# Side-chain changes in a minibinder against phosphoglycerate mutase

The target was 2,3-bisphosphoglycerate-dependent phosphoglycerate mutase from Bacillales.

Target sequence: METNIYFIRHAHSPFIYGQERKRPLSKEGRESATKLVNSLQDISFDTVLSSPYTRSLQTLEGLIDPSKIIVKEDLRERTLKGNYKLPENEIELAIKKSFEDLDFRLEGGETVREAQCRSLPIIFKIIENPAFKNVAIGTHGNIMTCIMNYFDNSFGYTFWKSTEKPDTYKLTFNGYHLISVTKIKF

Starting minibinder sequence: MLSFAEGRPRFLREMLEAARAVVARRRRARRRGGGSAADLRADLAHLRRIRDQLRELIEKHRSENPPWLAEAESFLRRAEEAYRRLRREQ

Predicted starting complex, target first:
């Protein structure tokens, strides 16, 4: 039984300290999100799920009727640290370390293993449902990489660093086995 | 047909490993005079989530009497115990 999950990383959204759930797409982000959604118009999605974060929901605008998007708290971005500021280079080094040691976290953060534990039940429910052949999931770069890392450990820091805002990755499953990953160009 | 044995038992072990990592991290923090309040809150939230996910998984599949059920119930007991111990630190 084959299942295709299209992971959609949200489009560009400027960082706003303390506004992680609500920070919206930039103008450029909205424009690129429209192009991405248009490129997916030929796919008949059996269901569409999203992170509750504004930037993820905005990226999916135009894909389907918004009332049909299923919002899942556990598709939210991996929490990298608590409420304090760090230089961007220190945050990136921590991301790299977290994919080298799945139990690593900054103070107040979430490990890769913890992120996998909360998010993978959503993935399993999709692949276990024979009615779901093509599914779209709006989410974020770090949590998407955590999910992919569970199925294939080669998906880590280098993969996360290579992803763009927005991006679409088609993951093809046969049962519980990830058999291919394809970046969808738009 | 989907194979629960291939997917679900591996994931159950990963949830236990996540809970064990939290306990080990808290033990180390206590030796150094305790961790931050933010870290304790995050650890509690994670253990609670593991416990709730195991409860949901077990409840959904109990009537099927799957071969992994006994192991999942053992993991749930361990997760509940870890959560209760950590909660007493709060």
């Amino acid at each position: 039984m084959e299942t295709n999950i299209y992971f959609i990383r949200h489009a560009h959204s400027p960082f706003i300290y303390g506004q992680e759930r609500k920070r919206p797409l930039s103008k450029e982000g909205r424009e690129s999100a429209t192009k991405l959604v248009n490129s997916l118009q030929d796919i008949s999605f059996d269901t569409v799920l999203s992170s509750p974060y504004t930037r993820s929901l905005q990226t999916l605008e135009g894909l389907i009727d918004p009332s049909k998007i299923i919002v899942k708290e556990d598709l939210r971005e991996r929490t990298l640290k608590g409420n304090y500021k760090l230089p961007e280079n220190e945050i990136e080094l921590a991301i790299k370390k977290s994919f080298e040691d799945l139990d690593f976290r900054l103070e107040g953060g979430e490990t890769v293993r913890e992120a996998q534990c909360r998010s993978l039940p959503i993935i399993f429910k999709i692949i276990e449902n024979p009615a779901f052949k093509n599914v779209a999931i709006g989410t974020h770069g770090n949590i998407m990489t955590c999910i992919m890392n569970y199925f294939d450990n080669s998906f880590g820091y280098t993969f996360w660093k290579s992803t763009e805002k927005p991006d679409t990755y088609k993951l093809t499953f046969n049962g519980y086995h990830l058999i291919s990953v394809t970046k969808i160009k738009f | 047909m989907l194979s629960f044995a291939e997917g679900r038992p591996r994931f159950l072990r990963e949830m236990l490993e996540a809970a064990r990592a939290v306990v080990a991290r808290r033990r180390r923090a206590r030796r150094r005079g305790g961790g931050s309040a933010a870290d304790l809150r995050a650890d509690l939230a994670h253990l609670r989530r593991i416990r709730d996910q195991l409860r949901e998984l077990i409840e959904k599949h109990r009537s099927e009497n799957p071969p992994w059920l006994a192991e999942a119930e053992s993991f749930l007991r361990r997760a509940e115990e870890a959560y209760r111990r950590l909660r007493r630190e709060q």

All structures and all gains or losses in binding were computed predictions, untested by experiment.

## 1. F11D and D39S

The variant combining F11D in the binder's first helix with D39S in its second ranked worse than the starting design, which remained the parent. F11 had rested against target C117, L120, P121 and F124, while D39 formed a salt bridge with target R105 and a hydrogen bond to the G108 backbone. The variant could not be placed reliably. A carboxylate on a nonpolar patch and a lost ion pair were both plausible costs, but their effects could not be separated.

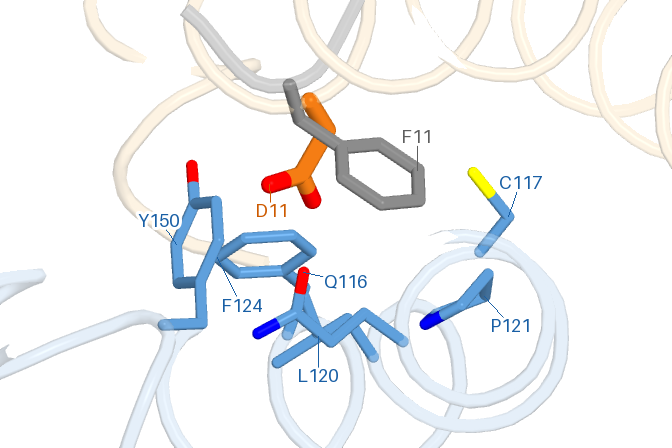
F11D laid onto the parent's pose, with the old side chain gray, the new one orange and target Q116, C117, L120, P121, F124 and Y150 blue. In every panel, a dashed line is a polar contact in that particular model; some don't hold up in repeat predictions, and the text doesn't count them.

## 2. S36N

S36N, in a binder loop, was predicted to be damaging and was dropped. The serine had formed a hydrogen bond with target E107. Asparagine can also donate such bonds, so its greater length or different backbone preferences may have mattered, although no dependable structure emerged to show this.

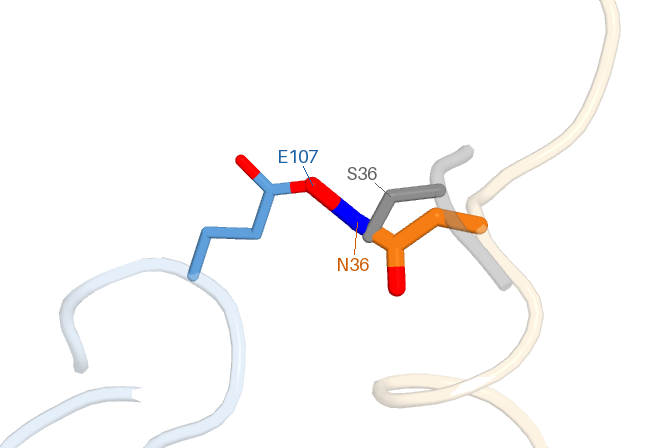
S36N beside target E107.

## 3. F11W and D39K

Pairing F11W with D39K ranked worse, and the parent was retained. The variant's placement was uncertain. Tryptophan may have crowded the nonpolar patch occupied by F11, and lysine would have turned an attraction to target R105 into a repulsion. Either change could have been responsible.

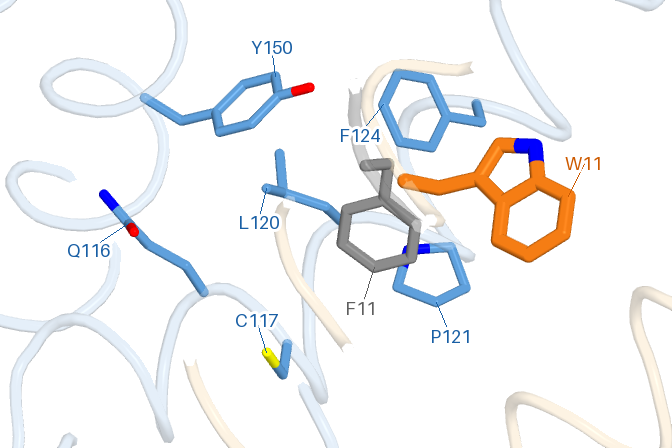
F11W laid onto the parent's pose, among target C117, L120, P121, F124 and Y150.

## 4. M15W

In the first helix, M15W was predicted to be tolerated, ranking about level with the parent, and was not adopted. Methionine had touched target C117. Tryptophan kept that contact, hydrogen-bonded to the C117 backbone and reached P121. However, binder E6 lost its hydrogen bond to target H177 and binder R10 parted from target Y150, which may have offset the local gain.

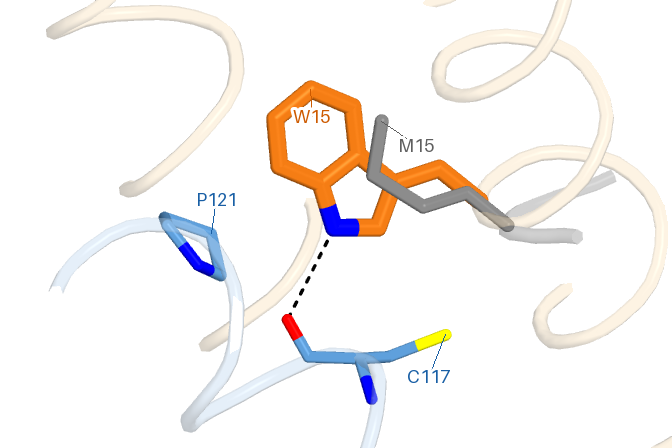
M15W with target C117 and P121.

## 5. A21R

A21R ranked better and became the parent. Alanine, on the first helix, had simply lain against target D103, whereas arginine added a salt bridge to it and also met target R113, despite their like charges. Elsewhere, binder H46 reached target C117, while binder E14 lost its salt bridge to R113 and binder E6 and R10 lost hydrogen bonds. The new ion pair may have helped outweigh these losses.

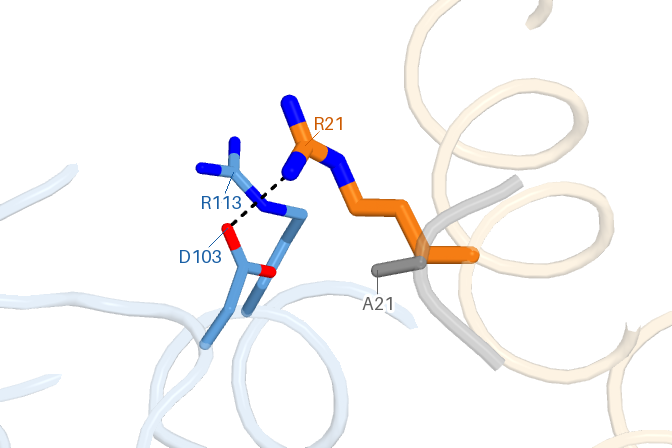
A21R with target D103 and R113.

## 6. R10E

The charge reversal R10E in the first helix was predicted to be damaging and was discarded. R10 had leaned on target Y150 without forming a salt bridge across the interface. With no trustworthy model of the variant complex, the contacts left the decline unexplained.

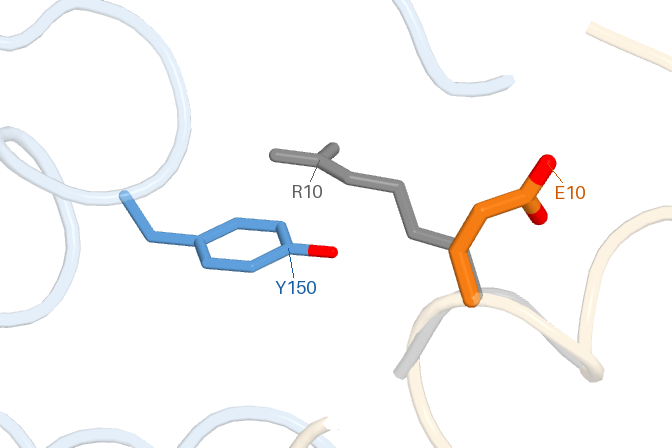
R10E next to target Y150.

## 7. R8M

With R8M, also in the first helix, the design ranked worse, so arginine stayed. R8 had lain against target E128 and formed a salt bridge with it. Methionine offers a long side chain but no charge, which suggested that the ion pair mattered, although the variant's binding geometry was unresolved.

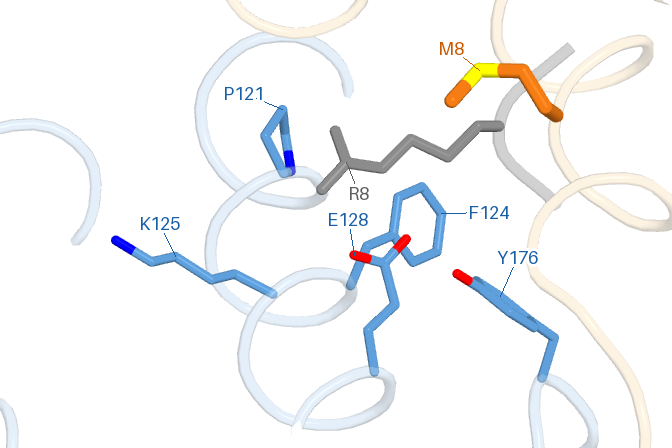
R8M near target P121, F124, K125, E128 and Y176.

## 8. F11V

F11V was predicted to be damaging and was not kept. In this parent, the phenyl ring spanned target C117, L120, P121, F124 and Y150. No reliable arrangement was found for the variant, but valine was probably too short to cover that surface, and its branched side chain is also less suited to a helix.

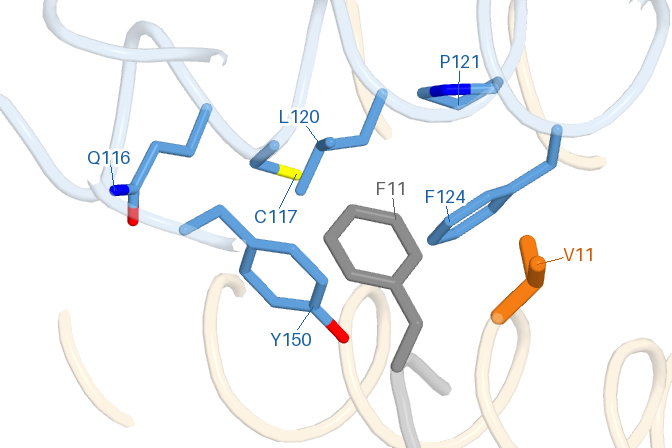
F11V facing target C117, L120, P121, F124 and Y150.

## 9. R21N

R21N left the ranking essentially unchanged, and the parent kept R21. Asparagine replaced the salt bridge to target D103 with a hydrogen bond and removed a positive charge beside target R113, which regained contacts with binder E14 and E17. A neutral polar partner for D103 thus appeared to serve about as well as a charged one.

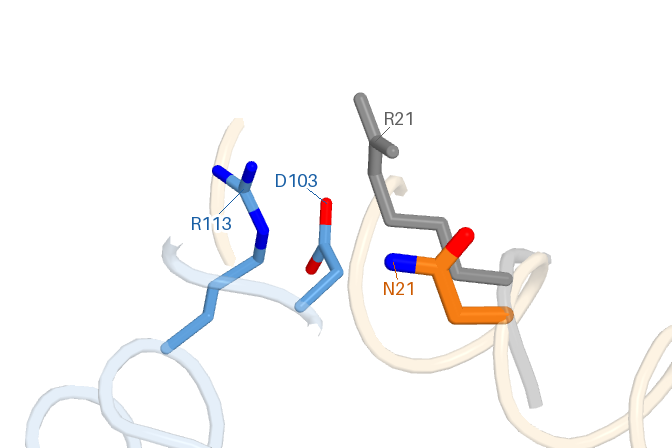
R21N with target D103 and R113.

## 10. L2F

L2F, in the binder's N-terminal loop, was predicted to be advantageous and was carried forward. Leucine had made no persistent contact in the parent, whereas phenylalanine settled against target E128 and P130. Binder R49 also gained contact with target R118. The broad, rigid ring may have given the loop a better resting place, since aromatic faces pair well with proline.

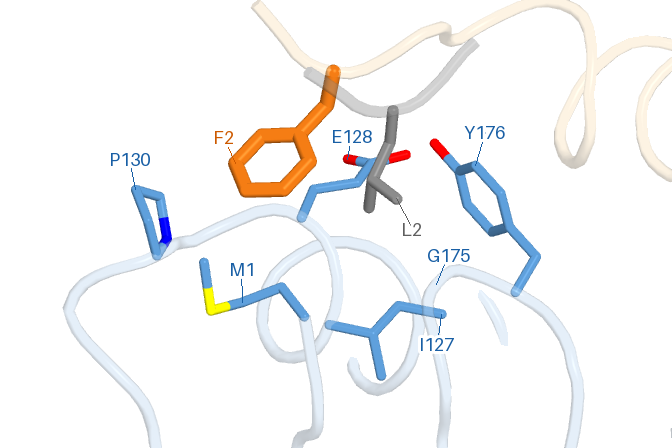
L2F near target I127, E128, P130, G175 and Y176.

## 11. F11Y

Adding a hydroxyl through F11Y gave a variant that ranked worse, and phenylalanine was retained. Tyrosine still touched target P121 and F124 but no longer met C117 or L120. The polar group was probably hard to accommodate on this nonpolar surface. Together with the valine result, this suggested that both size and polarity were constrained at binder position 11.

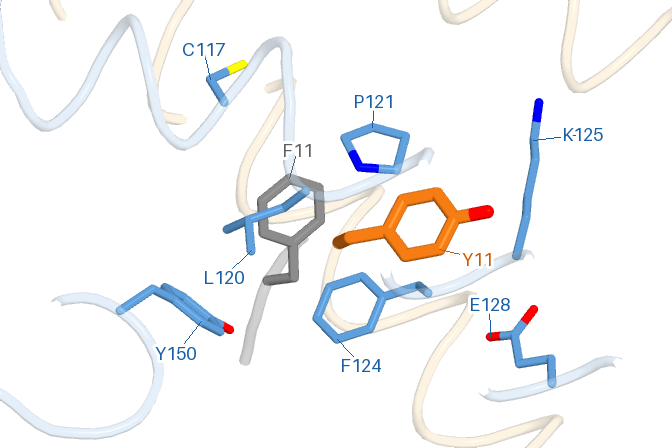
F11Y among target C117, L120, P121, F124 and Y150.

## 12. G7H

G7H ranked far better and became the parent. Glycine, in the first helix, had only grazed target Y176, while histidine lay against both F124 and Y176. Binder E14 gained a hydrogen bond to target Y150, although binder R10, F11 and R21 lost packing against target Y150, C117 and D103, respectively. The ring probably filled vacant space beside the target's aromatic residues, and replacing glycine may also have steadied the helix.

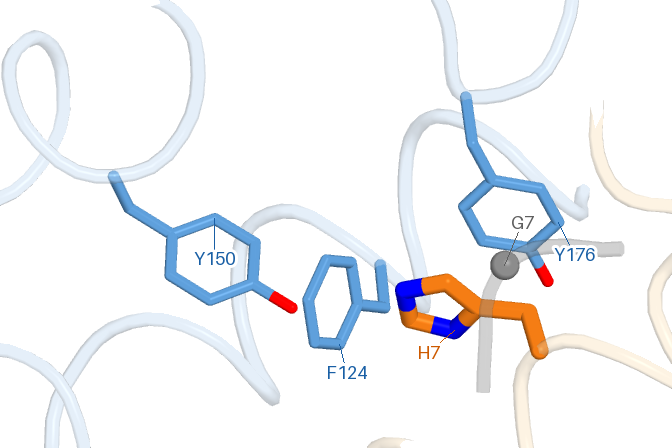
G7H with target F124, Y150 and Y176.

## 13. H46Y

In the second helix, H46Y was predicted to be advantageous and was adopted. Histidine had touched only target E114, and the larger tyrosine extended to C117. The binder also shifted: its H7 hydrogen-bonded to target Y150 in place of E14, its R8 met target F124, and its F11 exchanged target P121 for Y150. The benefit may therefore have come partly from reseating the first helix.

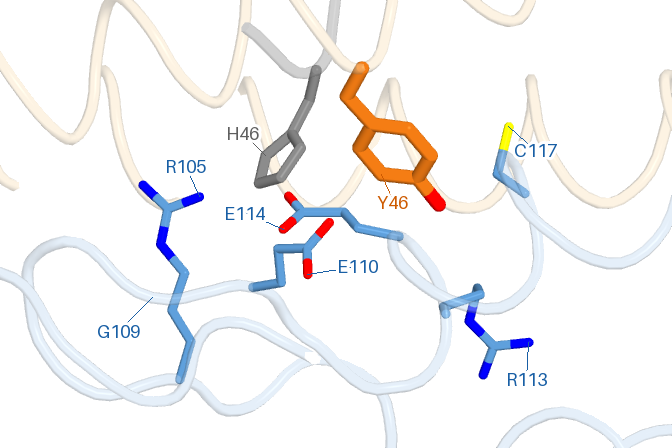
H46Y near target R105, R113, E114 and C117.

## 14. D39N

D39N was predicted to be tolerated, with no clear gain, and was not taken forward. Asparagine gave up the salt bridge to target R105 but stayed against that residue and hydrogen-bonded to target E107 and the G108 backbone. Binder R25 gained a salt bridge to target D101 as binder R26 lost one to target E114. One polar network seemed to have replaced another of similar value.

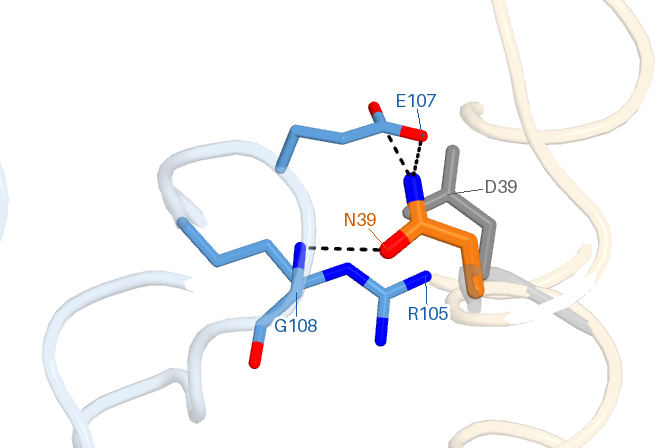
D39N with target R105, E107 and G108.

## 15. Y46M and R49L

Together, the second-helix changes Y46M and R49L ranked far worse, and both were rejected. Y46 had covered target E114 and C117, while R49 formed a salt bridge with target D74 and lay along C117 and R118. The variant docked differently, with M46 on target P121 and L49 on L120, F124 and Y150, much of the surface previously held by binder F11. Losing a charged anchor while adding nonpolar side chains may have favored this rival arrangement, but neither change was tested alone.

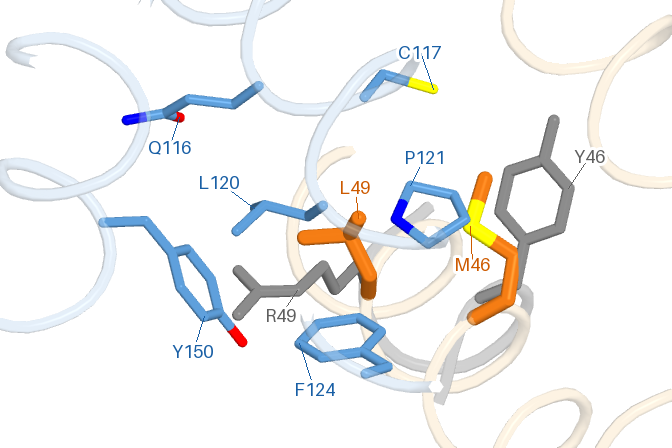
Y46M and R49L, with the parent laid onto the new pose, near target C117, L120, P121, F124 and Y150.

## 16. E14Q and D43N

The combination of E14Q in the first helix and D43N in the second ranked better and was kept. E14 had lacked a stable partner in the parent, and glutamine only brushed target Y150. D43 had sat close to the like-charged target E114, whereas asparagine hydrogen-bonded to target R105. Binder F11 also recovered target C117 and P121, and binder R25 paired with target D101 as binder R26 lost its bridge to E114. Relief of charge repulsion was a plausible cause, though neither change could be credited individually.

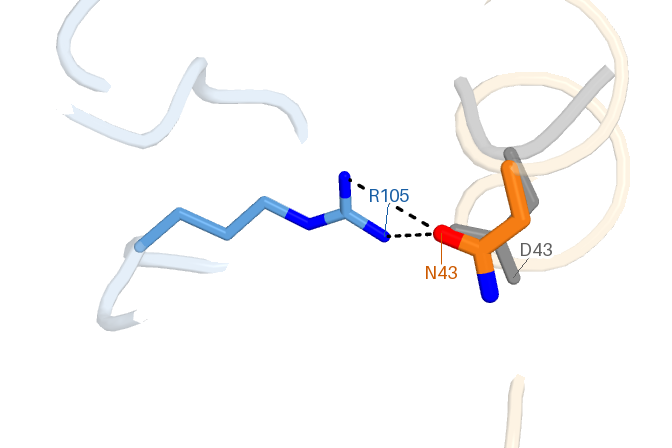
D43N beside target R105.

## The resulting design

The best design was variant 16, which carried L2F, G7H, E14Q, A21R, D43N and H46Y. It ranked far better than the start, and its interface was predicted with confidence.

Final sequence: MFSFAEHRPRFLRQMLEAARRVVARRRRARRRGGGSAADLRANLAYLRRIRDQLRELIEKHRSENPPWLAEAESFLRRAEEAYRRLRREQ

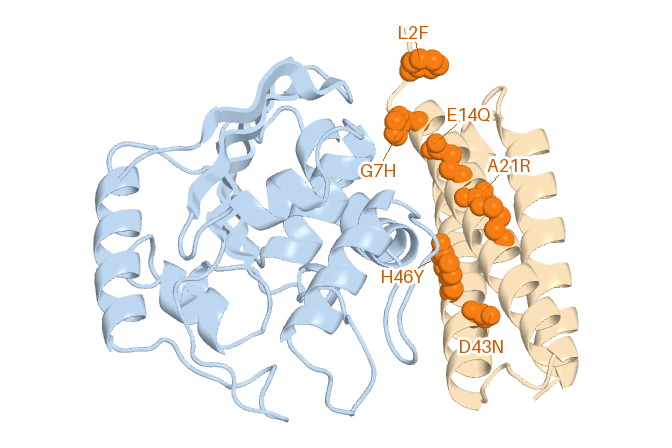
The whole final complex, with the target pale blue, the binder pale orange and side chains that differ from the start as orange spheres.

## What the predictions favored

The predictions favored rings on the target's nonpolar and aromatic surface. Phenylalanine at binder position 11 covered target C117, L120, P121, F124 and Y150. Histidine at position 7, the largest single gain, met target F124, Y150 and Y176, and tyrosine at position 46 lay across target R113, E114 and C117. Phenylalanine at position 2 also helped, although its contacts did not persist in the final model.

Around this core, the models favored complementary polar groups: binder arginines at positions 8, 21, 25 and 49 opposite target E128, D103, D101 and D74, respectively, serine at 36 for target E107, and aspartate at 39 and asparagine at 43 for target R105. Asparagine served about equally well at 21 and 39, so those sites did not appear to need a charge.

The binder changes to avoid were a smaller or more polar residue at 11, loss of the positive charge at 8, charge reversal at 10, asparagine at 36, and aliphatic replacements at 46 and 49 together. Extra local contact, as with tryptophan at 15, brought no predicted benefit when it came with losses elsewhere.